Student: The target is the transcription antitermination protein NusB from Gammaproteobacteria, and the binder is a minibinder of 84 residues.
Target sequence: MRWERRRRARRLLVQALYQQQLTGSDADEILSQFRLREDYGRADTEFFTDLLRAATARRDELDRQISAASDIPVERIDPVERAVLWTALAEMQGRGTGRAVAINEAIELARQFGADHGYRFVNAVLDRWSRATPEARSDPDADHAD
Starting binder sequence: MKWKISVDYPDGSSEVKRVDVDSFEELFEHVKPHARKAAFVMVRGSEGLRLALNLARKIPESELRELLEPFVESVIAAEEAAAQ

Computed backbone of the complex, before any changes:
Amino acid sequence: MRWERRRRARRLLVQALYQQQLTGSDADEILSQFRLREDYGRADTEFFTDLLRAATARRDELDRQISAASDIPVERIDPVERAVLWTALAEMQGRGTGRAVAINEAIELARQFGADHGYRFVNAVLDRWSRATPEARSDPDADHAD
Amino acid sequence: MKWKISVDYPDGSSEVKRVDVDSFEELFEHVKPHARKAAFVMVRGSEGLRLALNLARKIPESELRELLEPFVESVIAAEEAAAQ
Repeated sequence: MRWERRRRARRLLVQALYQQQLTGSDADEILSQFRLREDYGRADTEFFTDLLRAATARRDELDRQISAASDIPVERIDPVERAVLWTALAEMQGRGTGRAVAINEAIELARQFGADHGYRFVNAVLDRWSRATPEARSDPDADHAD
Repeated sequence: MKWKISVDYPDGSSEVKRVDVDSFEELFEHVKPHARKAAFVMVRGSEGLRLALNLARKIPESELRELLEPFVESVIAAEEAAAQ
């Protein structure tokens, strides 16, 4: 149940961060719209809210991390795949989610929403970021709920 | 033309449907069942073009057509231009 609620929250995050790219809306406006969805209460709403705000606040930093791990410029990345990357990076850095879990969830989100074969790009970026970033694990139980 | 339709439902379930059709009318037949049932629908075409609909309210089929048709025709036009 807890893993299902977080998985649903990641789906909402990808949709919210995609919408933000199109509309330029701030996190609070997007949050007010997502609260109206019939499926909102099925997700871990604290997880969703915290990461939406974190990914918005850290946008430039997250884009720099993606740029360093990407073969293409950030502005040419598919907006859905960019939202998946923001979600995964913000979660790994802000919630202590283990990298294997976060990367696997990102691949699944890219399969569901992204371009055909775009999950390969998402995997490549996150793998390169992970190899280049020393792991500082502080909560070994953070993602065991899967 | 390849299209991806991604759907989230009110009960928290989801599905992805892939269709290979060449006209708006054919594509619309695959999308319209979701308008009254889904919380979210994304339609992706070629060239990375996509439309996402956050369906906090149920919409009539005619409103869905009005949102989708210009997008789908734009994707078809872009595909035809790329084939030149």
Every structure and every effect on binding discussed here is a computed prediction; none has been measured. The first mutation is arginine 50 to tyrosine. In the parent, the binder's Arg50 sits in a loop, rests against the target's Tyr18 and Pro79, and forms a salt bridge with the target's Asp78. Is this mutant a stronger binder?

Tutor: No, it is predicted to be a weaker one, so the parent stays as it is. Tyr50 still lies against the target's Tyr18, and it adds contact with Val80 and a hydrogen bond to that residue's backbone. What it cannot keep is the salt bridge to Asp78, since tyrosine carries no positive charge. That loss probably contributes, though the contacts don't prove it.

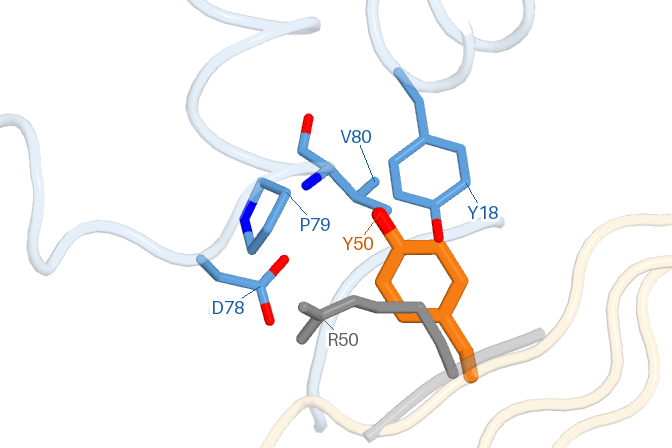
Arginine 50 to tyrosine, with the old side chain in gray, the new one in orange, and the target's Tyr18, Asp78, Pro79 and Val80 in blue. Dashes in these pictures mark polar contacts in a single prediction; some don't hold up in repeat predictions, and the text doesn't count them.

Student: Next is leucine 55 to asparagine, in another binder loop. Leu55 has no steady contact with the target. If this mutation were made, would binding suffer?

Tutor: No, binding is predicted to improve, and by a large margin, so this mutant becomes the new parent. Asn55 hydrogen-bonds to the backbone of the target's Leu36 and Glu38. Nearby, the binder's Asn54 gains hydrogen bonds to the target's Gln19 and Arg37, and Arg57 now rests against Glu38, while Ala56 loses its contact with Leu36. A likely reason is polarity: leucine was doing little here, and a polar side chain suits these polar surroundings better.

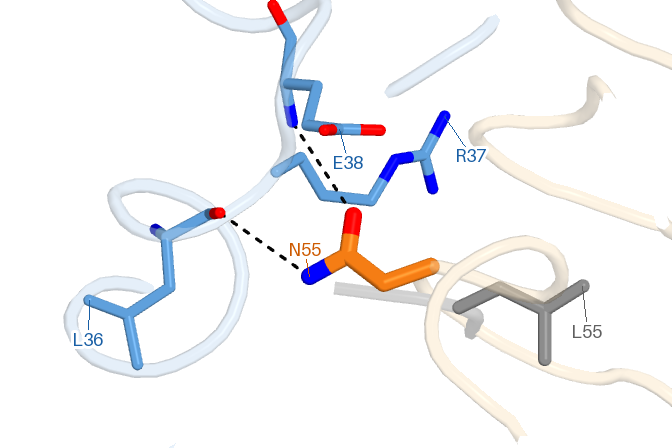
Leucine 55 to asparagine, shown with the target's Leu36, Arg37 and Glu38.

Student: Now the neighbor, asparagine 54 to glutamate, at the end of a strand. Asn54 hydrogen-bonds to the target's Gln19 and Arg37 and lies against Arg37. Does the mutant retain, exceed or fall short of the parent's binding?

Tutor: It falls short in the predictions, and the parent is kept. Glu54 makes a salt bridge with the target's Arg37 but drops the hydrogen bond to Gln19. Elsewhere, the binder's Arg18 gains a hydrogen bond to the backbone of Arg111, and Met42 loses its contact with Phe113. The contacts don't fully explain the result. They do show that a new salt bridge is no guarantee of a better prediction.

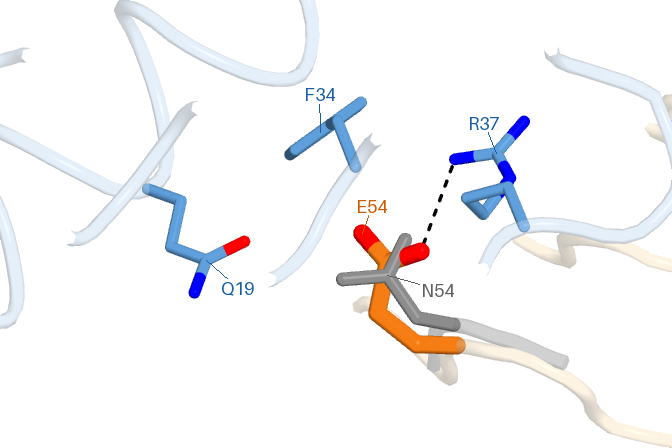
Asparagine 54 to glutamate, shown with the target's Gln19, Phe34 and Arg37.

Student: What about glutamate 66 to serine? Glu66 is on a binder helix and has no steady contact with the target. Does the mutation weaken binding?

Tutor: Binding looks unaffected in the model, and the parent carries on unchanged. Ser66 has no steady contact with the target either. The simplest inference is that this position lies outside the interface, so losing a negative charge there matters little.

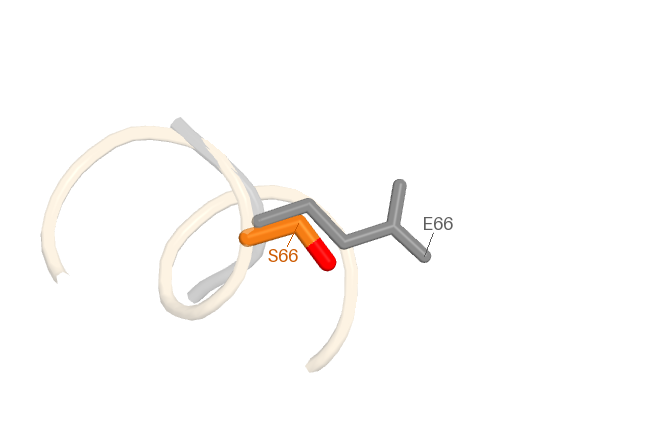
Glutamate 66 to serine, with no target residue close enough to be drawn.

Student: Back to position 54, this time asparagine to histidine. The parent's Asn54 still has its hydrogen bonds to the target's Gln19 and Arg37. Does the mutation disrupt the binder's association with the target?

Tutor: No, the predicted association is about the same, so the parent stays. His54 keeps a hydrogen bond to the target's Arg37 and lies against both Arg37 and Phe34, but it loses Gln19. The binder's Ala52 also loses its contact with Tyr18. Histidine is polar and can be neutral, like asparagine, which may be why it is tolerated where glutamate was not.

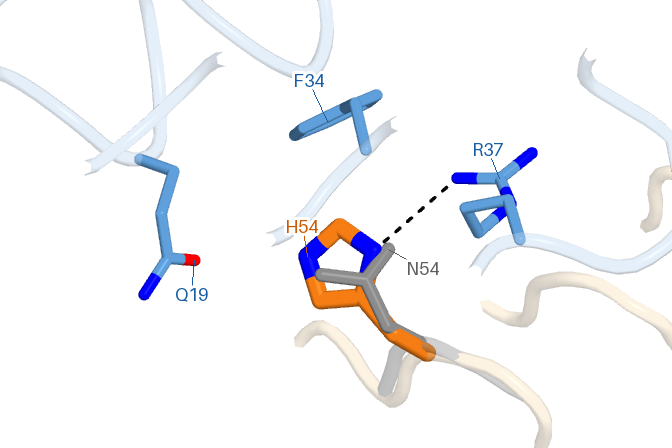
Asparagine 54 to histidine, shown with the target's Gln19, Phe34 and Arg37.

Student: Then aspartate 11 to tyrosine, in a loop. Asp11 only grazes the target's Arg8 and Arg42. Is the mutant a stronger binder?

Tutor: No, it is predicted to bind more weakly, and the parent is kept. Tyr11 has the same glancing contacts with the target's Arg8 and Arg42. The binder's Gly12 loses its backbone hydrogen bond to Arg8, although Arg18 gains a salt bridge with the target's Asp116. One plausible reason is charge: aspartate puts a negative charge near two arginines, and tyrosine does not.

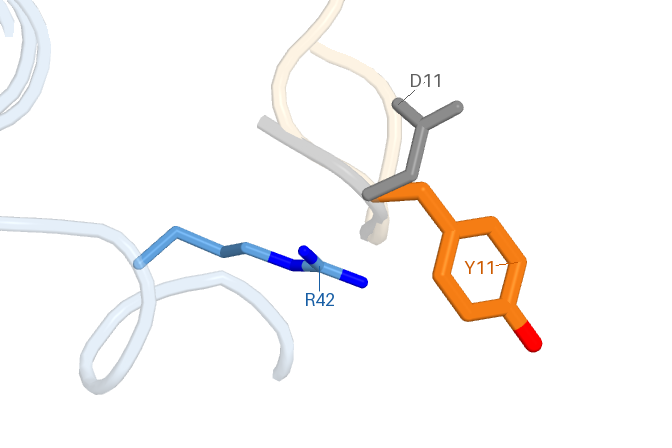
Aspartate 11 to tyrosine, shown with the target's Arg42.

Student: Next door is glycine 12 to leucine, on a strand. Gly12 makes a backbone hydrogen bond to the target's Arg8. If the mutation were made, would binding suffer?

Tutor: Yes, and the predicted loss is large, so the parent stands. Leu12 lies against the target's Arg8 and Arg42, but the backbone hydrogen bond is gone. The neighborhood changes too: the binder's Asp8 loses its salt bridge with Arg37, and Pro10 loses its contact with Glu38. New polar contacts from Asp8 to Gln112 and from Arg18 to Asp116 evidently don't compensate. The likely cause is size, with a bulky side chain forced in where there was none.

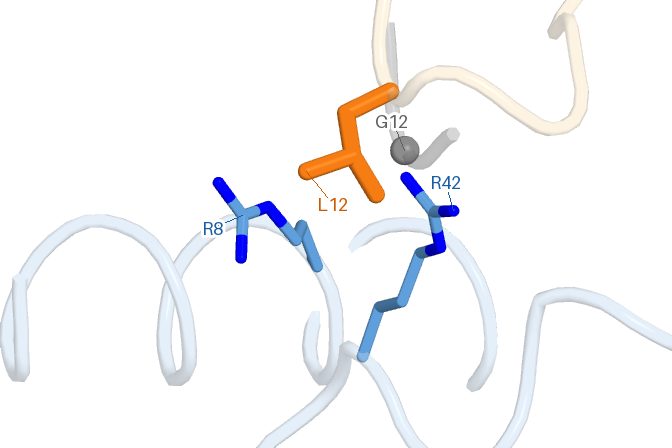
Glycine 12 to leucine, shown with the target's Arg8 and Arg42.

Student: Consider alanine 52 to leucine, on another strand. Ala52 rests against the target's Tyr18. Does the mutant retain, exceed or fall short of the parent's binding?

Tutor: It is predicted to fall short, so it is not carried forward. Leu52 still touches the target's Tyr18, but the binder's Met42 loses both Tyr18 and Val80, and Arg44 loses a hydrogen bond to the backbone of Gly114. Arg50 gains contact with Val80. Leucine is larger than alanine, so it may be crowding out contacts that its neighbors were making.

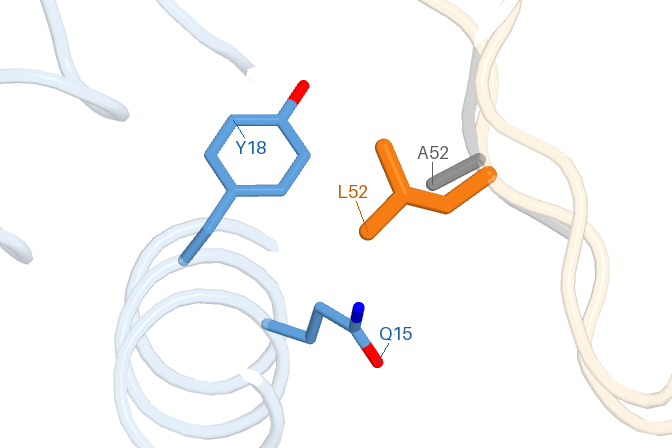
Alanine 52 to leucine, shown with the target's Gln15 and Tyr18.

Student: Position 55 again, now asparagine to glutamine. The parent's Asn55 hydrogen-bonds to the backbone of the target's Leu36 and Glu38. Does the mutation weaken binding?

Tutor: Not noticeably; the predicted binding is about the same, and the parent remains. Yet Gln55 only brushes the target's Leu36 and Arg37, and the binder's Asn54 loses its hydrogen bond to Gln19 and its packing against Arg37. The contacts don't explain why those losses cost so little. Glutamine does share asparagine's neutral, polar character, which may be what counts here more than any one hydrogen bond.

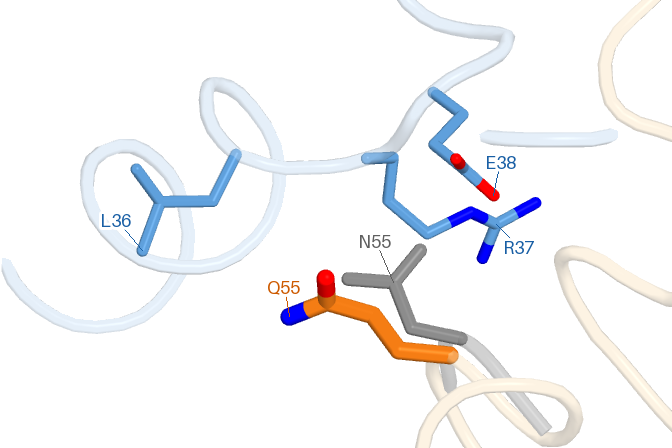
Asparagine 55 to glutamine, shown with the target's Leu36, Arg37 and Glu38.

Student: Proline 10 to histidine comes next, in the loop before Asp11. Pro10 lies against the target's Glu38. Does the mutation disrupt the binder's association with the target?

Tutor: No, the modelled association is about the same, and the parent is unchanged. His10 keeps the contact with the target's Glu38 and adds a backbone hydrogen bond to Arg42. The binder's Arg18 gains a salt bridge with Asp116, while Met42 loses Phe113. Keeping the Glu38 contact may be enough to hold binding steady.

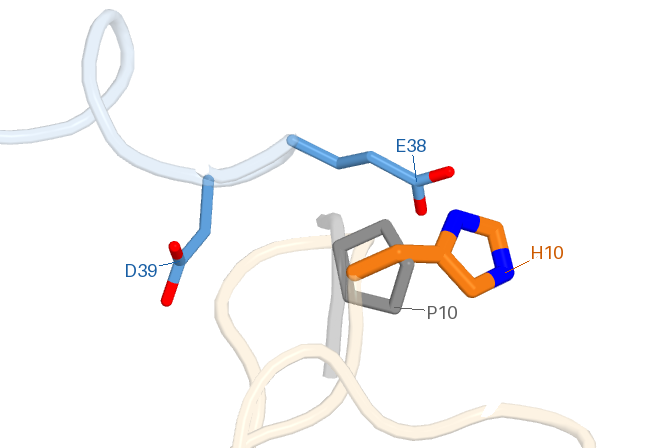
Proline 10 to histidine, shown with the target's Glu38 and Asp39.

Student: Now aspartate 8 to alanine, on the first strand. Asp8 forms salt bridges with the target's Arg11 and Arg37 and a hydrogen bond to Gln15, though it also sits near the like-charged Asp39. Is the mutant a stronger binder?

Tutor: No, it is predicted to be much weaker, and the parent stays. Ala8 has only slight contact with the target's Arg37 and Asp39. Nearby binder residues pick up a few polar contacts, including Gly12 to Arg11 and Ser14 to Gln112, while Met42 loses Phe113. The probable reason is plain: alanine has no charge to offer the two arginines.

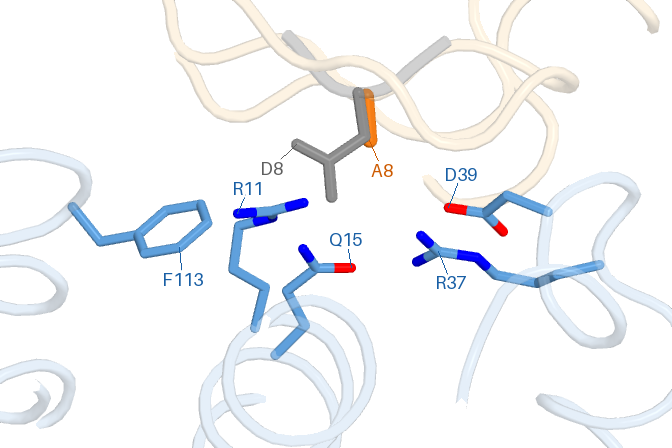
Aspartate 8 to alanine, shown with the target's Arg11, Gln15, Arg37, Asp39 and Phe113.

Student: Back to position 50, with arginine to proline. As before, Arg50 touches the target's Tyr18 and Pro79 and makes a salt bridge with Asp78. If the mutation were made, would binding suffer?

Tutor: No, the prediction is that it would improve, so this mutant becomes the new parent, keeping Asn55 as well. Pro50 lies against the target's Tyr18 and Val80 and makes a backbone hydrogen bond to Tyr18. The binder's Leu49 now rests on Pro79, while Arg44 loses a hydrogen bond to the backbone of Gly114. Tyrosine also gave up the Asp78 salt bridge and scored worse, so that bridge alone cannot decide the matter. The nonpolar contact around Pro50 and Leu49 may be what helps, though the two mutants were built on different parents.

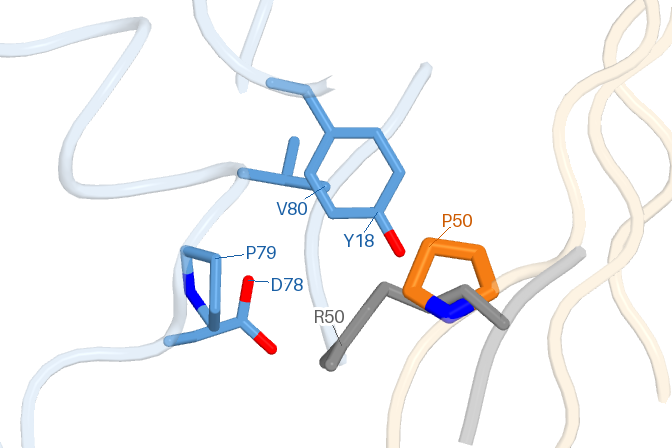
Arginine 50 to proline, shown with the target's Tyr18, Asp78, Pro79 and Val80.

Student: With that parent, take asparagine 54 to leucine. Asn54 hydrogen-bonds to the target's Gln19 and Arg37 and lies against Arg37. Does the mutant retain, exceed or fall short of the parent's binding?

Tutor: It falls short in the predictions, and the parent is kept. Leu54 still lies against the target's Arg37, but both hydrogen bonds are gone. Among its binder neighbors, Met42 loses Val80, Ala52 loses Tyr18, and Asn55 loses its hydrogen bond to the backbone of Leu36. Polarity is the likely issue, since leucine's side chain cannot hydrogen-bond to Gln19 or Arg37.

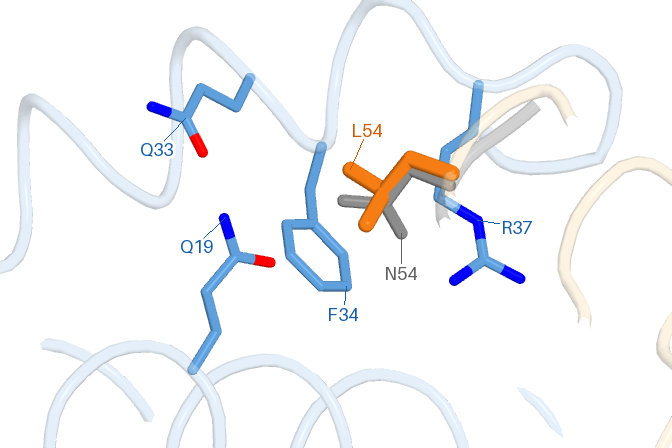
Asparagine 54 to leucine, shown with the target's Gln19, Gln33, Phe34 and Arg37.

Student: Alanine 39 to proline, on the third strand. Ala39 rests against the target's Asp39. Does the mutation weaken binding?

Tutor: Yes, the predicted binding is weaker, so the parent stays. Pro39 touches the target's Arg37 as well as Asp39, so the direct contacts don't account for the loss. The damage shows up in other binder residues: Met42 loses Val80, Asn54 loses its packing against Arg37, and Asn55 loses its hydrogen bond to the backbone of Leu36. Proline's bulkier ring may be disturbing them.

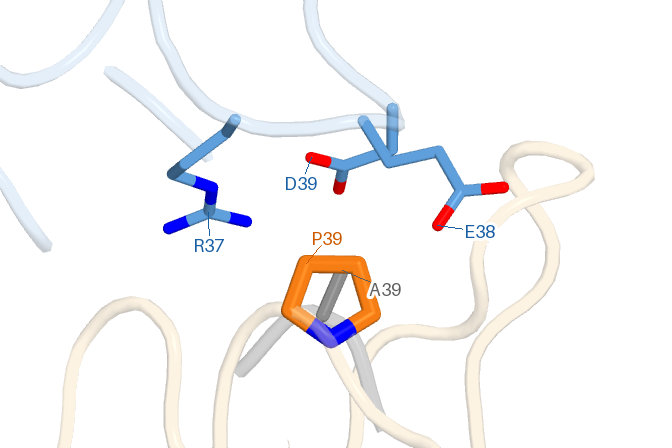
Alanine 39 to proline, shown with the target's Arg37, Glu38 and Asp39.

Student: On the same strand, methionine 42 to arginine. Met42 sits against the target's Tyr18, Val80 and Phe113. Does the mutation disrupt the binder's association with the target?

Tutor: Yes, severely, according to the predictions, and the parent is kept. The model no longer places the binder reliably, so there are no new contacts worth interpreting. The likely reason is the charge, which is poorly suited to a spot lined by Tyr18, Val80 and Phe113.

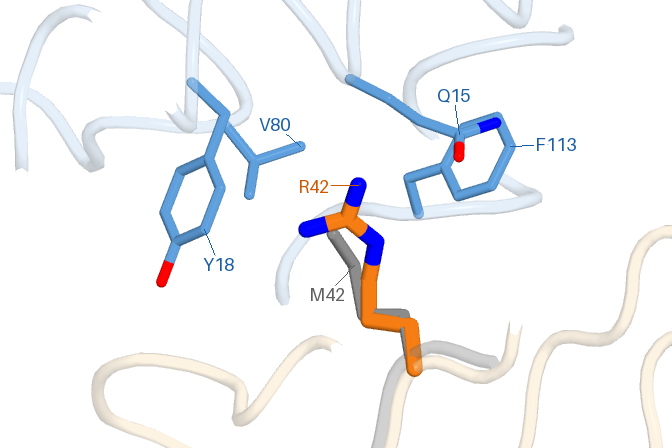
Methionine 42 to arginine, shown with the target's Gln15, Tyr18, Val80 and Phe113.

Student: Position 54 once more, asparagine to glutamine. The parent's Asn54 has its hydrogen bonds to the target's Gln19 and Arg37. Is the mutant a stronger binder?

Tutor: No, but it isn't predicted to be weaker either; it binds about as well, and the parent stays. Gln54 keeps both hydrogen bonds, though the binder's Asn55 loses the one to the backbone of Leu36. Asparagine and glutamine carry the same amide group, which probably explains the tie.

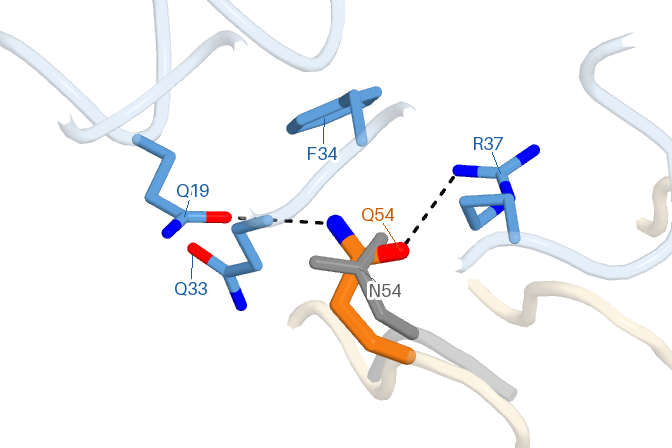
Asparagine 54 to glutamine, shown with the target's Gln19, Gln33, Phe34 and Arg37.

Student: And alanine 39 to serine, where Ala39 rests against the target's Asp39? If the mutation were made, would binding suffer?

Tutor: No, it is expected to hold steady, and the parent is retained. Ser39 keeps its contact with the target's Asp39, adds a hydrogen bond to it, and makes a backbone hydrogen bond to Arg37. Serine is nearly as small as alanine, which may be why it fits where proline did not. The extra hydrogen bonds bring no predicted gain.

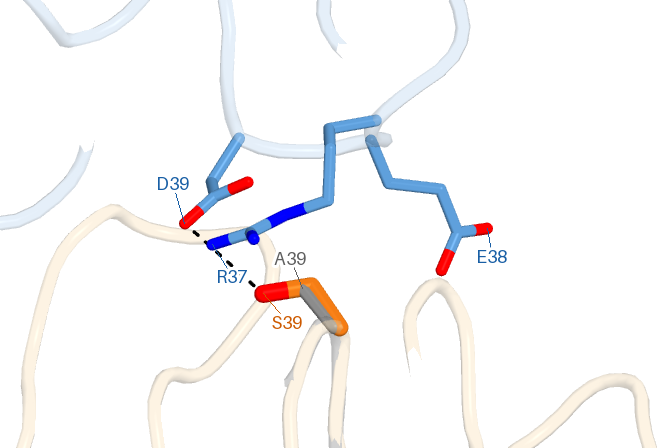
Alanine 39 to serine, shown with the target's Arg37, Glu38 and Asp39.

Student: So which design is the overall best?

Tutor: It is the parent we end with, which differs from the start by leucine 55 to asparagine and arginine 50 to proline. It is predicted to bind far better than the starting design.
Final binder sequence: MKWKISVDYPDGSSEVKRVDVDSFEELFEHVKPHARKAAFVMVRGSEGLPLALNNARKIPESELRELLEPFVESVIAAEEAAAQ

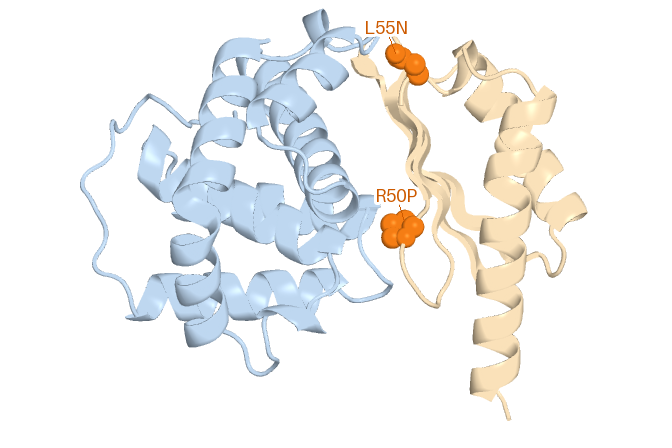
The whole final complex, with the target in pale blue, the binder in pale orange, and the side chains that differ from the start as orange spheres.

Student: What does this target want from a binder?

Tutor: The predictions favor matching the target's surface patch by patch. Around the target's Arg11 and Arg37, they favor a negative charge at binder position 8; removing it costs a great deal. An acid at position 11, near Arg8 and Arg42, also appears to help. Around Tyr18, Val80 and Phe113, they favor an uncharged, nonpolar residue such as methionine at position 42, and arginine there is a severe setback.

Near Gln19, Arg37 and the backbone of Leu36 and Glu38, neutral polar side chains do best. At position 54, asparagine, glutamine and histidine are predicted to be about equal, while glutamate and leucine are worse. At position 55, asparagine far outdoes leucine, and glutamine matches asparagine.

Small residues matter where space seems tight: glycine at 12, alanine at 52, and alanine or serine at 39. At position 50, proline beats arginine and tyrosine falls below it, with the caution that they were tried on different parents. Position 10 accepts proline or histidine, and position 66 seems free to vary.

The things to avoid are bulk at 12, 39 or 52, a charge at 42, and the loss of the acid at 8. Contact counting is also a poor guide, because several mutants gained contacts and still fared worse. The binder's Lys4 and Arg44 also reach the target in the final model, but neither was varied, so their importance remains open.